# A nanobody against a Pseudomonadota helix-turn-helix domain

Target helix-turn-helix domain: MIAGREVISSIEALMQARTLYRDANLTLGRLARRAGIPARQISGAINRTTGKNVSQYVNEFRIAEACQLLQSTDKPVAAIMFEAGFQTKSNFNREFRRVTGLSPVEWRQQKSGAA

Starting nanobody, numbered sequentially rather than by an antibody scheme: QVQLQESGGGLVQAGGSLRLSCAASERLFWAYDVGWFRQGPGKEREFAAAINWPRGKTYYADSVKGRFTISRDNDKNTVYLQMNSLKPDDTAVYYCAAVFPFSAKNARDPEEYTYWGQGTQVTVSS

The predicted pose of the binder on its target:
């Protein structure tokens, strides 16, 4: 039986190599097809390992990228939101606070990124 | 697959210093939780230090507190372990370990980390 961490590492590698998280229309089904791993194995591994659902998992990548763009560019927050794969401000702001504990504006105002 | 690359190991006299580096090519590596573990001759692998994201909280084994400092350089996408006042007992293979996008709930527990480097040898001679 494939360990949950092996499934997670495979999905992470795919996610980063192709930046799949930037696709606002990414679904568990599309992710499973790309990975060659049954959808149930993916969702089960994520939930078992983290207690989170697939949407939250994908949003972790999106928020990490948004954090980098907020610190390294002068782009408007809305532009960064769309580039990272979010479709609405409300979802972006909620997920940003869930992941970082801060708002996007608060994150950008830091003199240095996370250390 | 995510590959962690350690560097900076070597031979040093007791009382000396070394700085270990851990890097990966993944574009989001700067957002990983990273830990350093070590395994001395004839000993079990043990926790040395860790740094989390996004808050940058650091953790140290009692045996290295005050001598080792873990840090992260986001621009270089690299995590460092500065080791000062080295002792012969610090002789070990040092491993970088990492996990993303999730936090290591217990930073000291090696089972919390998904990715592991090959290790770099640190030898402290008298």
């Amino acid at each position: 039986m494939i360990a949950g961490r092996e499934v997670i590492s495979s999905i992470e590698a795919l996610m980063q190599a192709r930046t799949l998280y930037r696709d606002a229309n990414l679904t568990l089904g599309r992710l499973a097809r790309r990975a060659g791993i049954p959808a149930r194995q993916i969702s089960g591994a994520i939930n078992r390992t983290t207690g989170k659902n697939v949407s939250q998992y994908v949003n972790e990548f999106r928020i990490a990228e948004a954090c980098q763009l907020l610190q390294s560019t002068d782009k408007p927050v809305a532009a960064i939101m769309f580039e990272a794969g979010f479709q609405t401000k409300s979802n972006f702001n909620r997920e940003f606070r869930r992941v970082t504990g801060l708002s996007p504006v608060e994150w950008r105002q830091q003199k240095s990124g996370a250390a | 697959q995510v590959q962690l690359q350690e560097s900076g190991g070597g031979l040093v006299q007791a009382g000396g210093s070394l700085r270990l580096s851990c890097a990966a090519s993944e574009r989001l590596f700067w957002a990983y939780d990273v830990g350093w573990f070590r395994q001395g001759p004839g000993k079990e692998r043990e926790f040395a230090a860790a740094i989390n994201w996004p808050r940058g909280k650091t953790y140290y084994a009692d045996s290295v507190k005050g001598r080792f400092t873990i840090s992260r350089d986001n621009d270089k996408n690299t995590v460092y372990l500065q080791m000062n006042s080295l002792k012969p007992d610090d002789t070990a293979v040092y491993y970088c370990a990492a996990v993303f996008p999730f936090s290591a709930k217990n930073a000291r527990d090696p089972e919390e980390y998904t990715y592991w480097g090959q290790g770099t040898q640190v030898t402290v001679s008298s």

All structures and binding effects described here come from predictions, not measurements.

## CDR1 and CDR3 along the target's helices

Round 1 introduced L28R/T114I/Y115S, and predicted recognition of the target was far poorer than for the starting design, our first reference. The binder's Leu28 had nestled against target Tyr21, Phe61 and Ala64, while its Thr114 and Tyr115 hydrogen-bonded to target Arg5 and Glu12, respectively. Burying a charge or losing those bonds could have been costly, but no reliable pose emerged to show which.

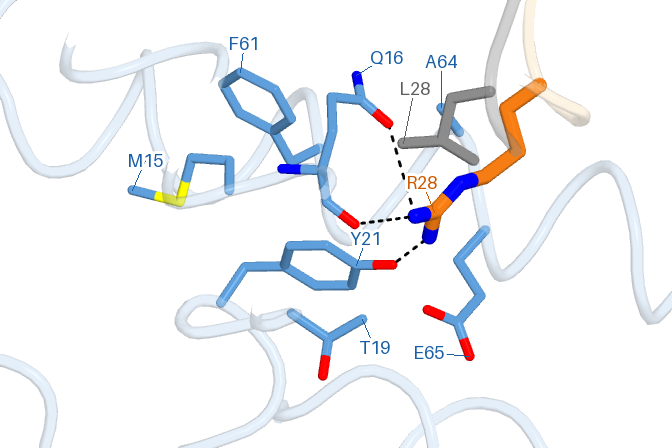
L28R near target Tyr21, Phe61 and Ala64, with the old side chain gray, the new one orange and target residues blue. In every panel, a dashed line is a polar contact in that particular model; only those that persist from model to model count as bonds in the text.

Round 2 tried F102I, which was predicted to bind about the same, so the reference stayed. Phenylalanine had rested against target Thr50, Lys52 and Tyr57, whereas isoleucine touched Thr49 and Thr50. An aromatic ring seemed dispensable here.

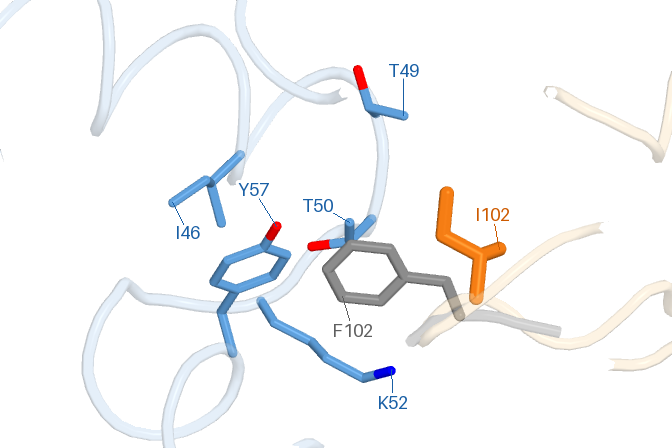
F102I with target Thr49, Thr50, Lys52 and Tyr57.

With R27Q/F100Y/P101G in round 3, predicted affinity fell sharply. The binder's Arg27 had formed a salt bridge with target Glu65, and its Phe100 and Pro101 both leaned on target Phe61. Removing the charge, adding a hydroxyl and loosening the loop were all plausible costs, which the uncertain pose left unresolved.

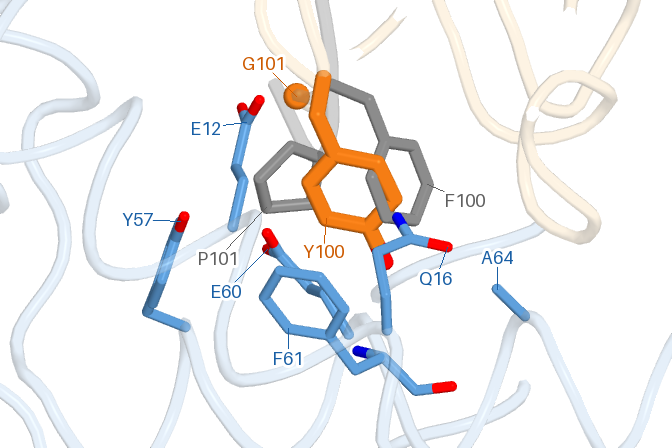
F100Y/P101G near target Tyr57, Glu60 and Phe61.

Round 4's E111N/Y113K/T114S was expected to bind far less tightly than the reference. The binder's Glu111 backbone and Thr114 had hydrogen-bonded to target Arg5, while Tyr113 had no stable contact. Making the loop more positive near an arginine may have hurt, though the variant could not be placed reliably.

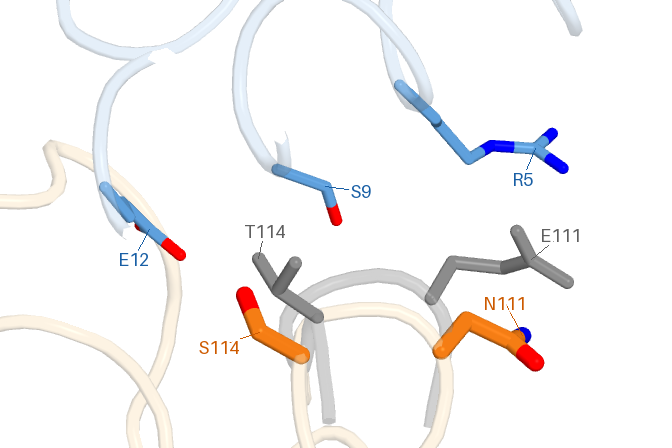
T114S/E111N near target Arg5, Ser9 and Glu12.

## Around target Gln68, Glu60 and Thr100

Round 5 combined W30Q/F102I/S103L, improving predicted recognition, and all three were carried forward. The binder's Trp30 had covered target Ala64, Cys67 and Gln68; the smaller glutamine touched only Gln68. Ile102 sat as in round 2, position 103 still lacked a stable contact, and binder Arg27 gained packing against target Thr19. Since F102I alone had been neutral, the benefit probably involved the other mutations, but the contacts did not explain it.

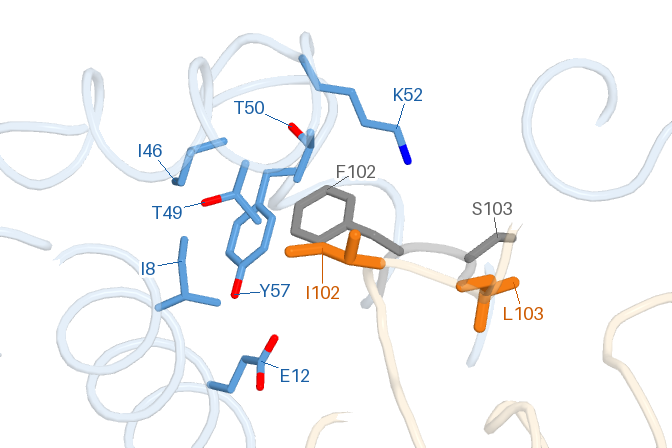
F102I/S103L near target Ile8, Thr49, Thr50 and Tyr57.

In round 6, P101Q made no real difference to predicted binding and was not kept. Proline's packing against target Glu12, Tyr57, Glu60 and Phe61 gave way to a hydrogen bond with Glu60. Elsewhere, binder Glu112 gained a salt bridge to target Arg5, and binder Ile102 left target Thr49. Gains and losses apparently balanced.

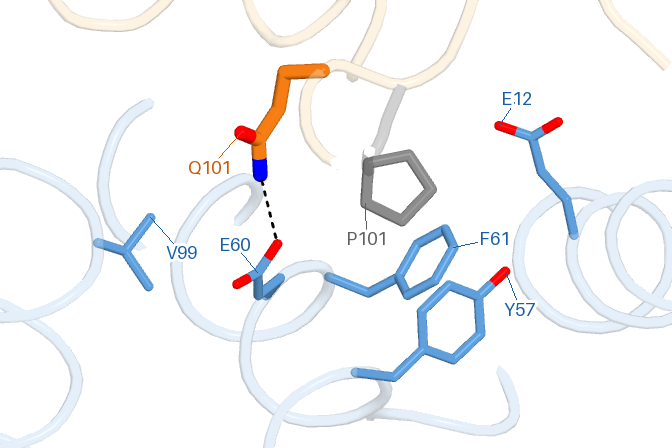
P101Q with target Tyr57, Glu60 and Phe61.

Round 7 tested P54K, and computed affinity dropped steeply. Proline had packed against target Thr100 and Trp107. Lysine kept Thr100 and hydrogen-bonded to the target's Val99 backbone, but lost Trp107, while binder Trp53 lost target Ala64. A flexible, charged chain seemed a poor substitute for a compact ring beside tryptophan.

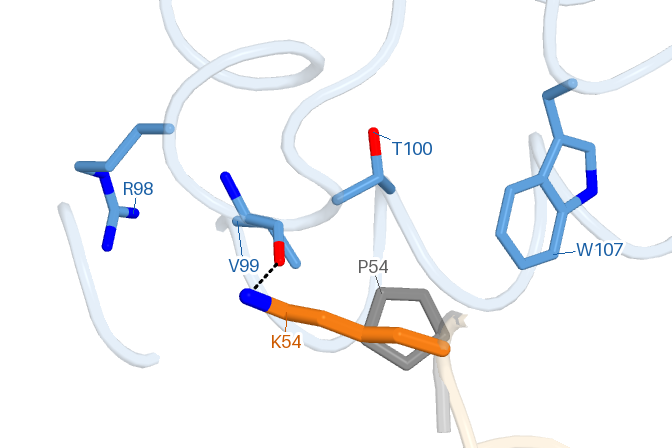
P54K with target Val99, Thr100 and Trp107.

Round 8 brought L28I/P54S/E111F, predicted to bind much more weakly than the reference. It altered two snugly packed binder residues, Leu28 and Pro54, along with Glu111, which by then only grazed target Arg5. Disturbed packing was a reasonable suspect, but there was no trustworthy pose to check.

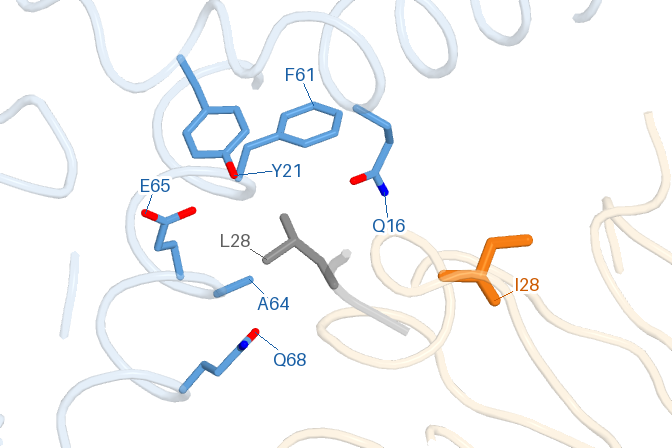
L28I laid onto the earlier design's pose, near target Tyr21, Phe61 and Ala64.

Round 9 tried P101S, which improved predicted recognition and became the reference. Like glutamine, serine traded proline's packing for a hydrogen bond to target Glu60, so that bond alone could not explain the gain. Its small size may have let the loop settle: binder Ile102 picked up target Lys52 and Glu60 while releasing Thr49. Binder Arg27 also gained a backbone hydrogen bond with target Gln16, although binder Phe100 lost target Ala64.

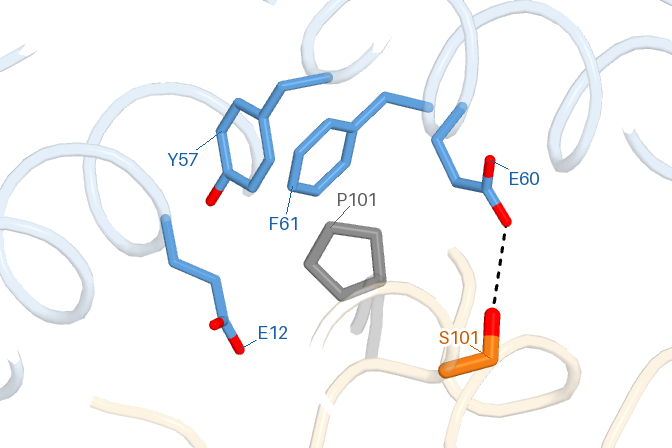
P101S with target Tyr57, Glu60 and Phe61.

## The Phe61 patch and the Tyr57 surface

Round 10's L28F was predicted to make the nanobody bind worse. Phenylalanine retained leucine's contacts with target Tyr21, Ala64 and Glu65 but lost Phe61. Both side chains are hydrophobic, so shape probably mattered, with the flat ring fitting less well than leucine's branched tip.

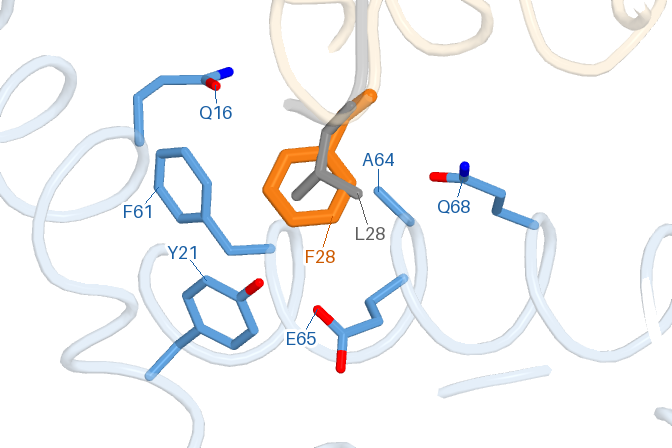
L28F with target Tyr21, Phe61, Ala64 and Glu65.

In round 11, Y32D/R55K/F100Y greatly reduced predicted affinity. The binder's Tyr32 had hydrogen-bonded to target Glu12 and Gln16, its Phe100 had packed against target Glu60 and Phe61, and its Arg55 had only brushed target Thr100. Aspartate is shorter than tyrosine and could repel Glu12, but without a dependable pose no single mutation could be blamed.

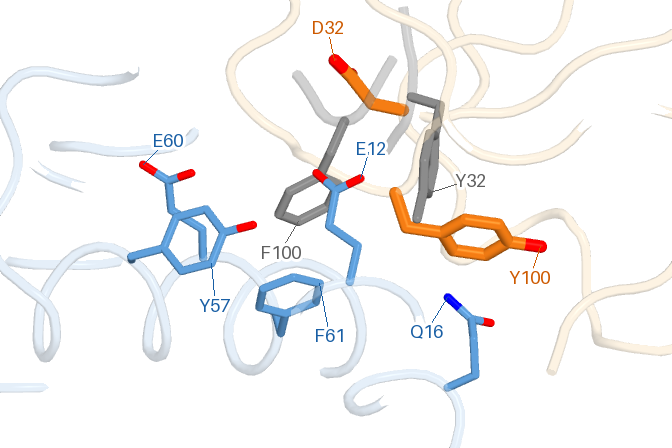
F100Y/Y32D near target Glu12, Gln16, Glu60 and Phe61.

Round 12 tested I102Q, expected to bind less tightly than the reference. Isoleucine's packing against target Thr50, Lys52, Tyr57 and Glu60 was replaced by a hydrogen bond to the target's Val99 backbone. Binder Leu103 and Lys105 also lost contacts they had acquired with target Ile8 and Thr49, respectively. With phenylalanine and isoleucine both tolerated, this position appeared to prefer a hydrophobic side chain.

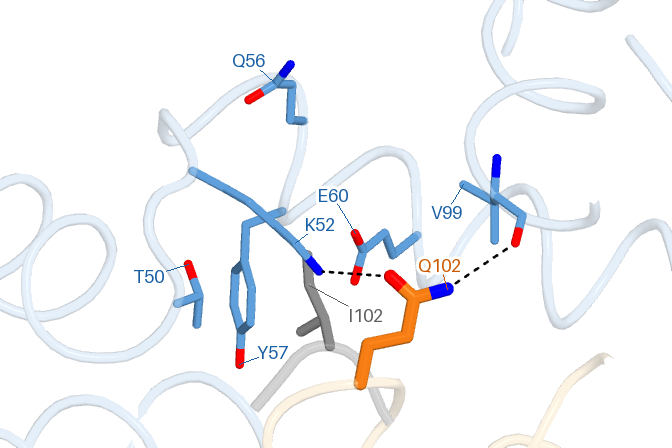
I102Q with target Thr50, Lys52, Tyr57 and Val99.

With P54D/L103I in round 13, modelled recognition was far poorer. Ile103 preserved leucine's contact with target Ile8, but Asp54 kept none of proline's packing against target Thr100 and Trp107. Binder Arg27 also lost target Gln16 and Thr19, and binder Leu28 lost target Phe61. Together with round 7, this pointed toward position 54, although L103I was never tested alone.

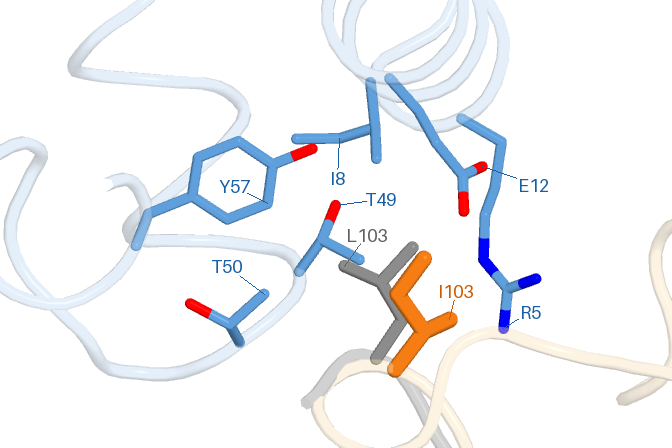
L103I with target Ile8, Thr49 and Thr50.

## From target Cys67 across to Arg5

Round 14 introduced Q30I/Y32E/W53P, and predicted binding was much worse. In the reference, binder Gln30 hydrogen-bonded to target Gln68 and the Ala64 backbone, Tyr32 engaged target Glu12, and Trp53 covered target Ala64, Cys67 and Val99. The mutations removed hydrogen-bonding groups, introduced an acid near Glu12 and shrank a large aromatic. Any could have contributed, and the pose was unreliable.

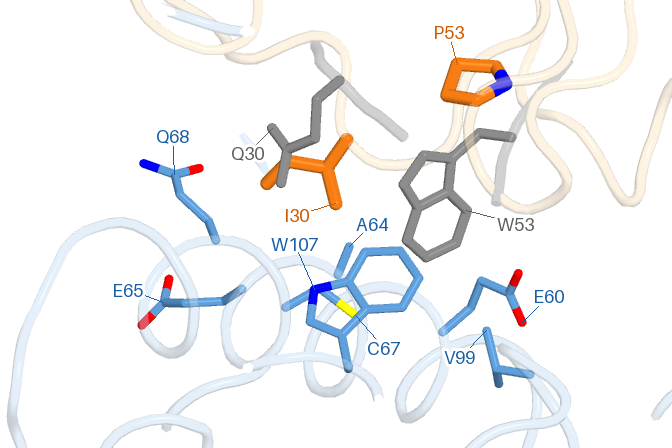
Q30I/W53P laid onto the earlier design's pose, near target Ala64, Cys67, Gln68 and Val99.

Round 15's F100H/K105Y/Y113W caused a large fall in computed affinity. Binder Phe100 had lain against target Glu60 and Phe61, Lys105 had hydrogen-bonded to the target's Thr49 backbone, and Tyr113 had scarcely reached target Arg5. The more polar histidine may have suited Phe61 poorly, but no convincing complex was available to confirm it.

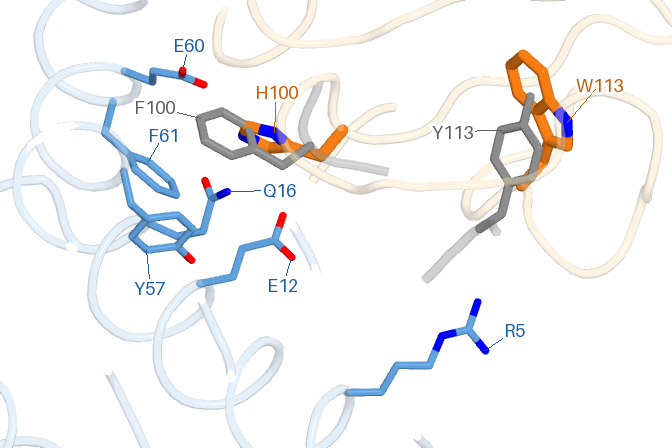
F100H/Y113W near target Arg5, Glu60 and Phe61.

In round 16, D109R/T114Y was predicted to bind more tightly than the reference, and both mutations were kept. Position 109 made no stable contact before or after. Thr114 had only skimmed target Arg5 and Ser9, whereas tyrosine packed against Arg5 and Ile8. An aromatic ring can lie well against both arginine and an aliphatic side chain, though the charge reversal at 109 may also have contributed.

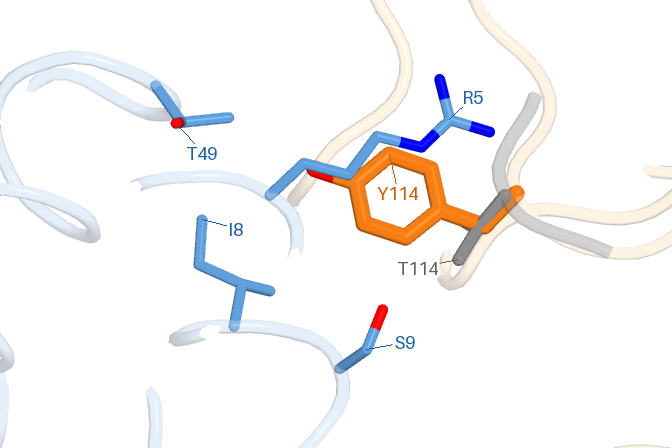
T114Y with target Arg5, Ile8 and Ser9.

## What this target wants

The best design came from round 16 and carried W30Q/P101S/F102I/S103L/D109R/T114Y. It had a confidently modelled interface and was predicted to bind far better than the starting nanobody.

Final sequence: QVQLQESGGGLVQAGGSLRLSCAASERLFQAYDVGWFRQGPGKEREFAAAINWPRGKTYYADSVKGRFTISRDNDKNTVYLQMNSLKPDDTAVYYCAAVFSILAKNARRPEEYYYWGQGTQVTVSS

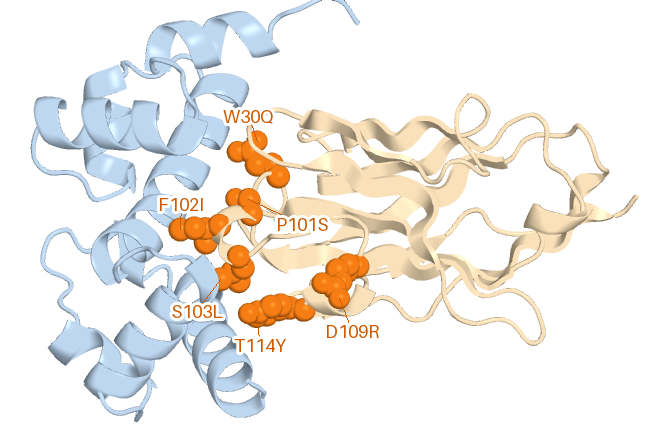
The final complex, with the target pale blue, the binder pale orange and side chains that differ from the start as orange spheres.

The predictions favored well-fitted hydrophobic side chains at three binder positions: leucine at 28 against target Tyr21 and Phe61, proline at 54 against target Thr100 and Trp107, and isoleucine or phenylalanine at 102 near target Thr50 and Tyr57. At 101, they preferred a small hydrogen-bond donor, serine, facing target Glu60.

Other positions were changed only in groups, so their support was less direct. The favored design kept Arg27 paired with target Glu65, Tyr32 and Tyr115 bonded to target Glu12, Trp53 over target Cys67 and Val99, and Phe100 against target Phe61. It added polar Gln30 beside target Gln68, and Leu103 and Tyr114 against target Ile8.

The predictions argued against phenylalanine at 28, charge at 54, glutamine at 102 and, more tentatively, acids at 32. A new hydrogen bond often failed to repay the packing it displaced.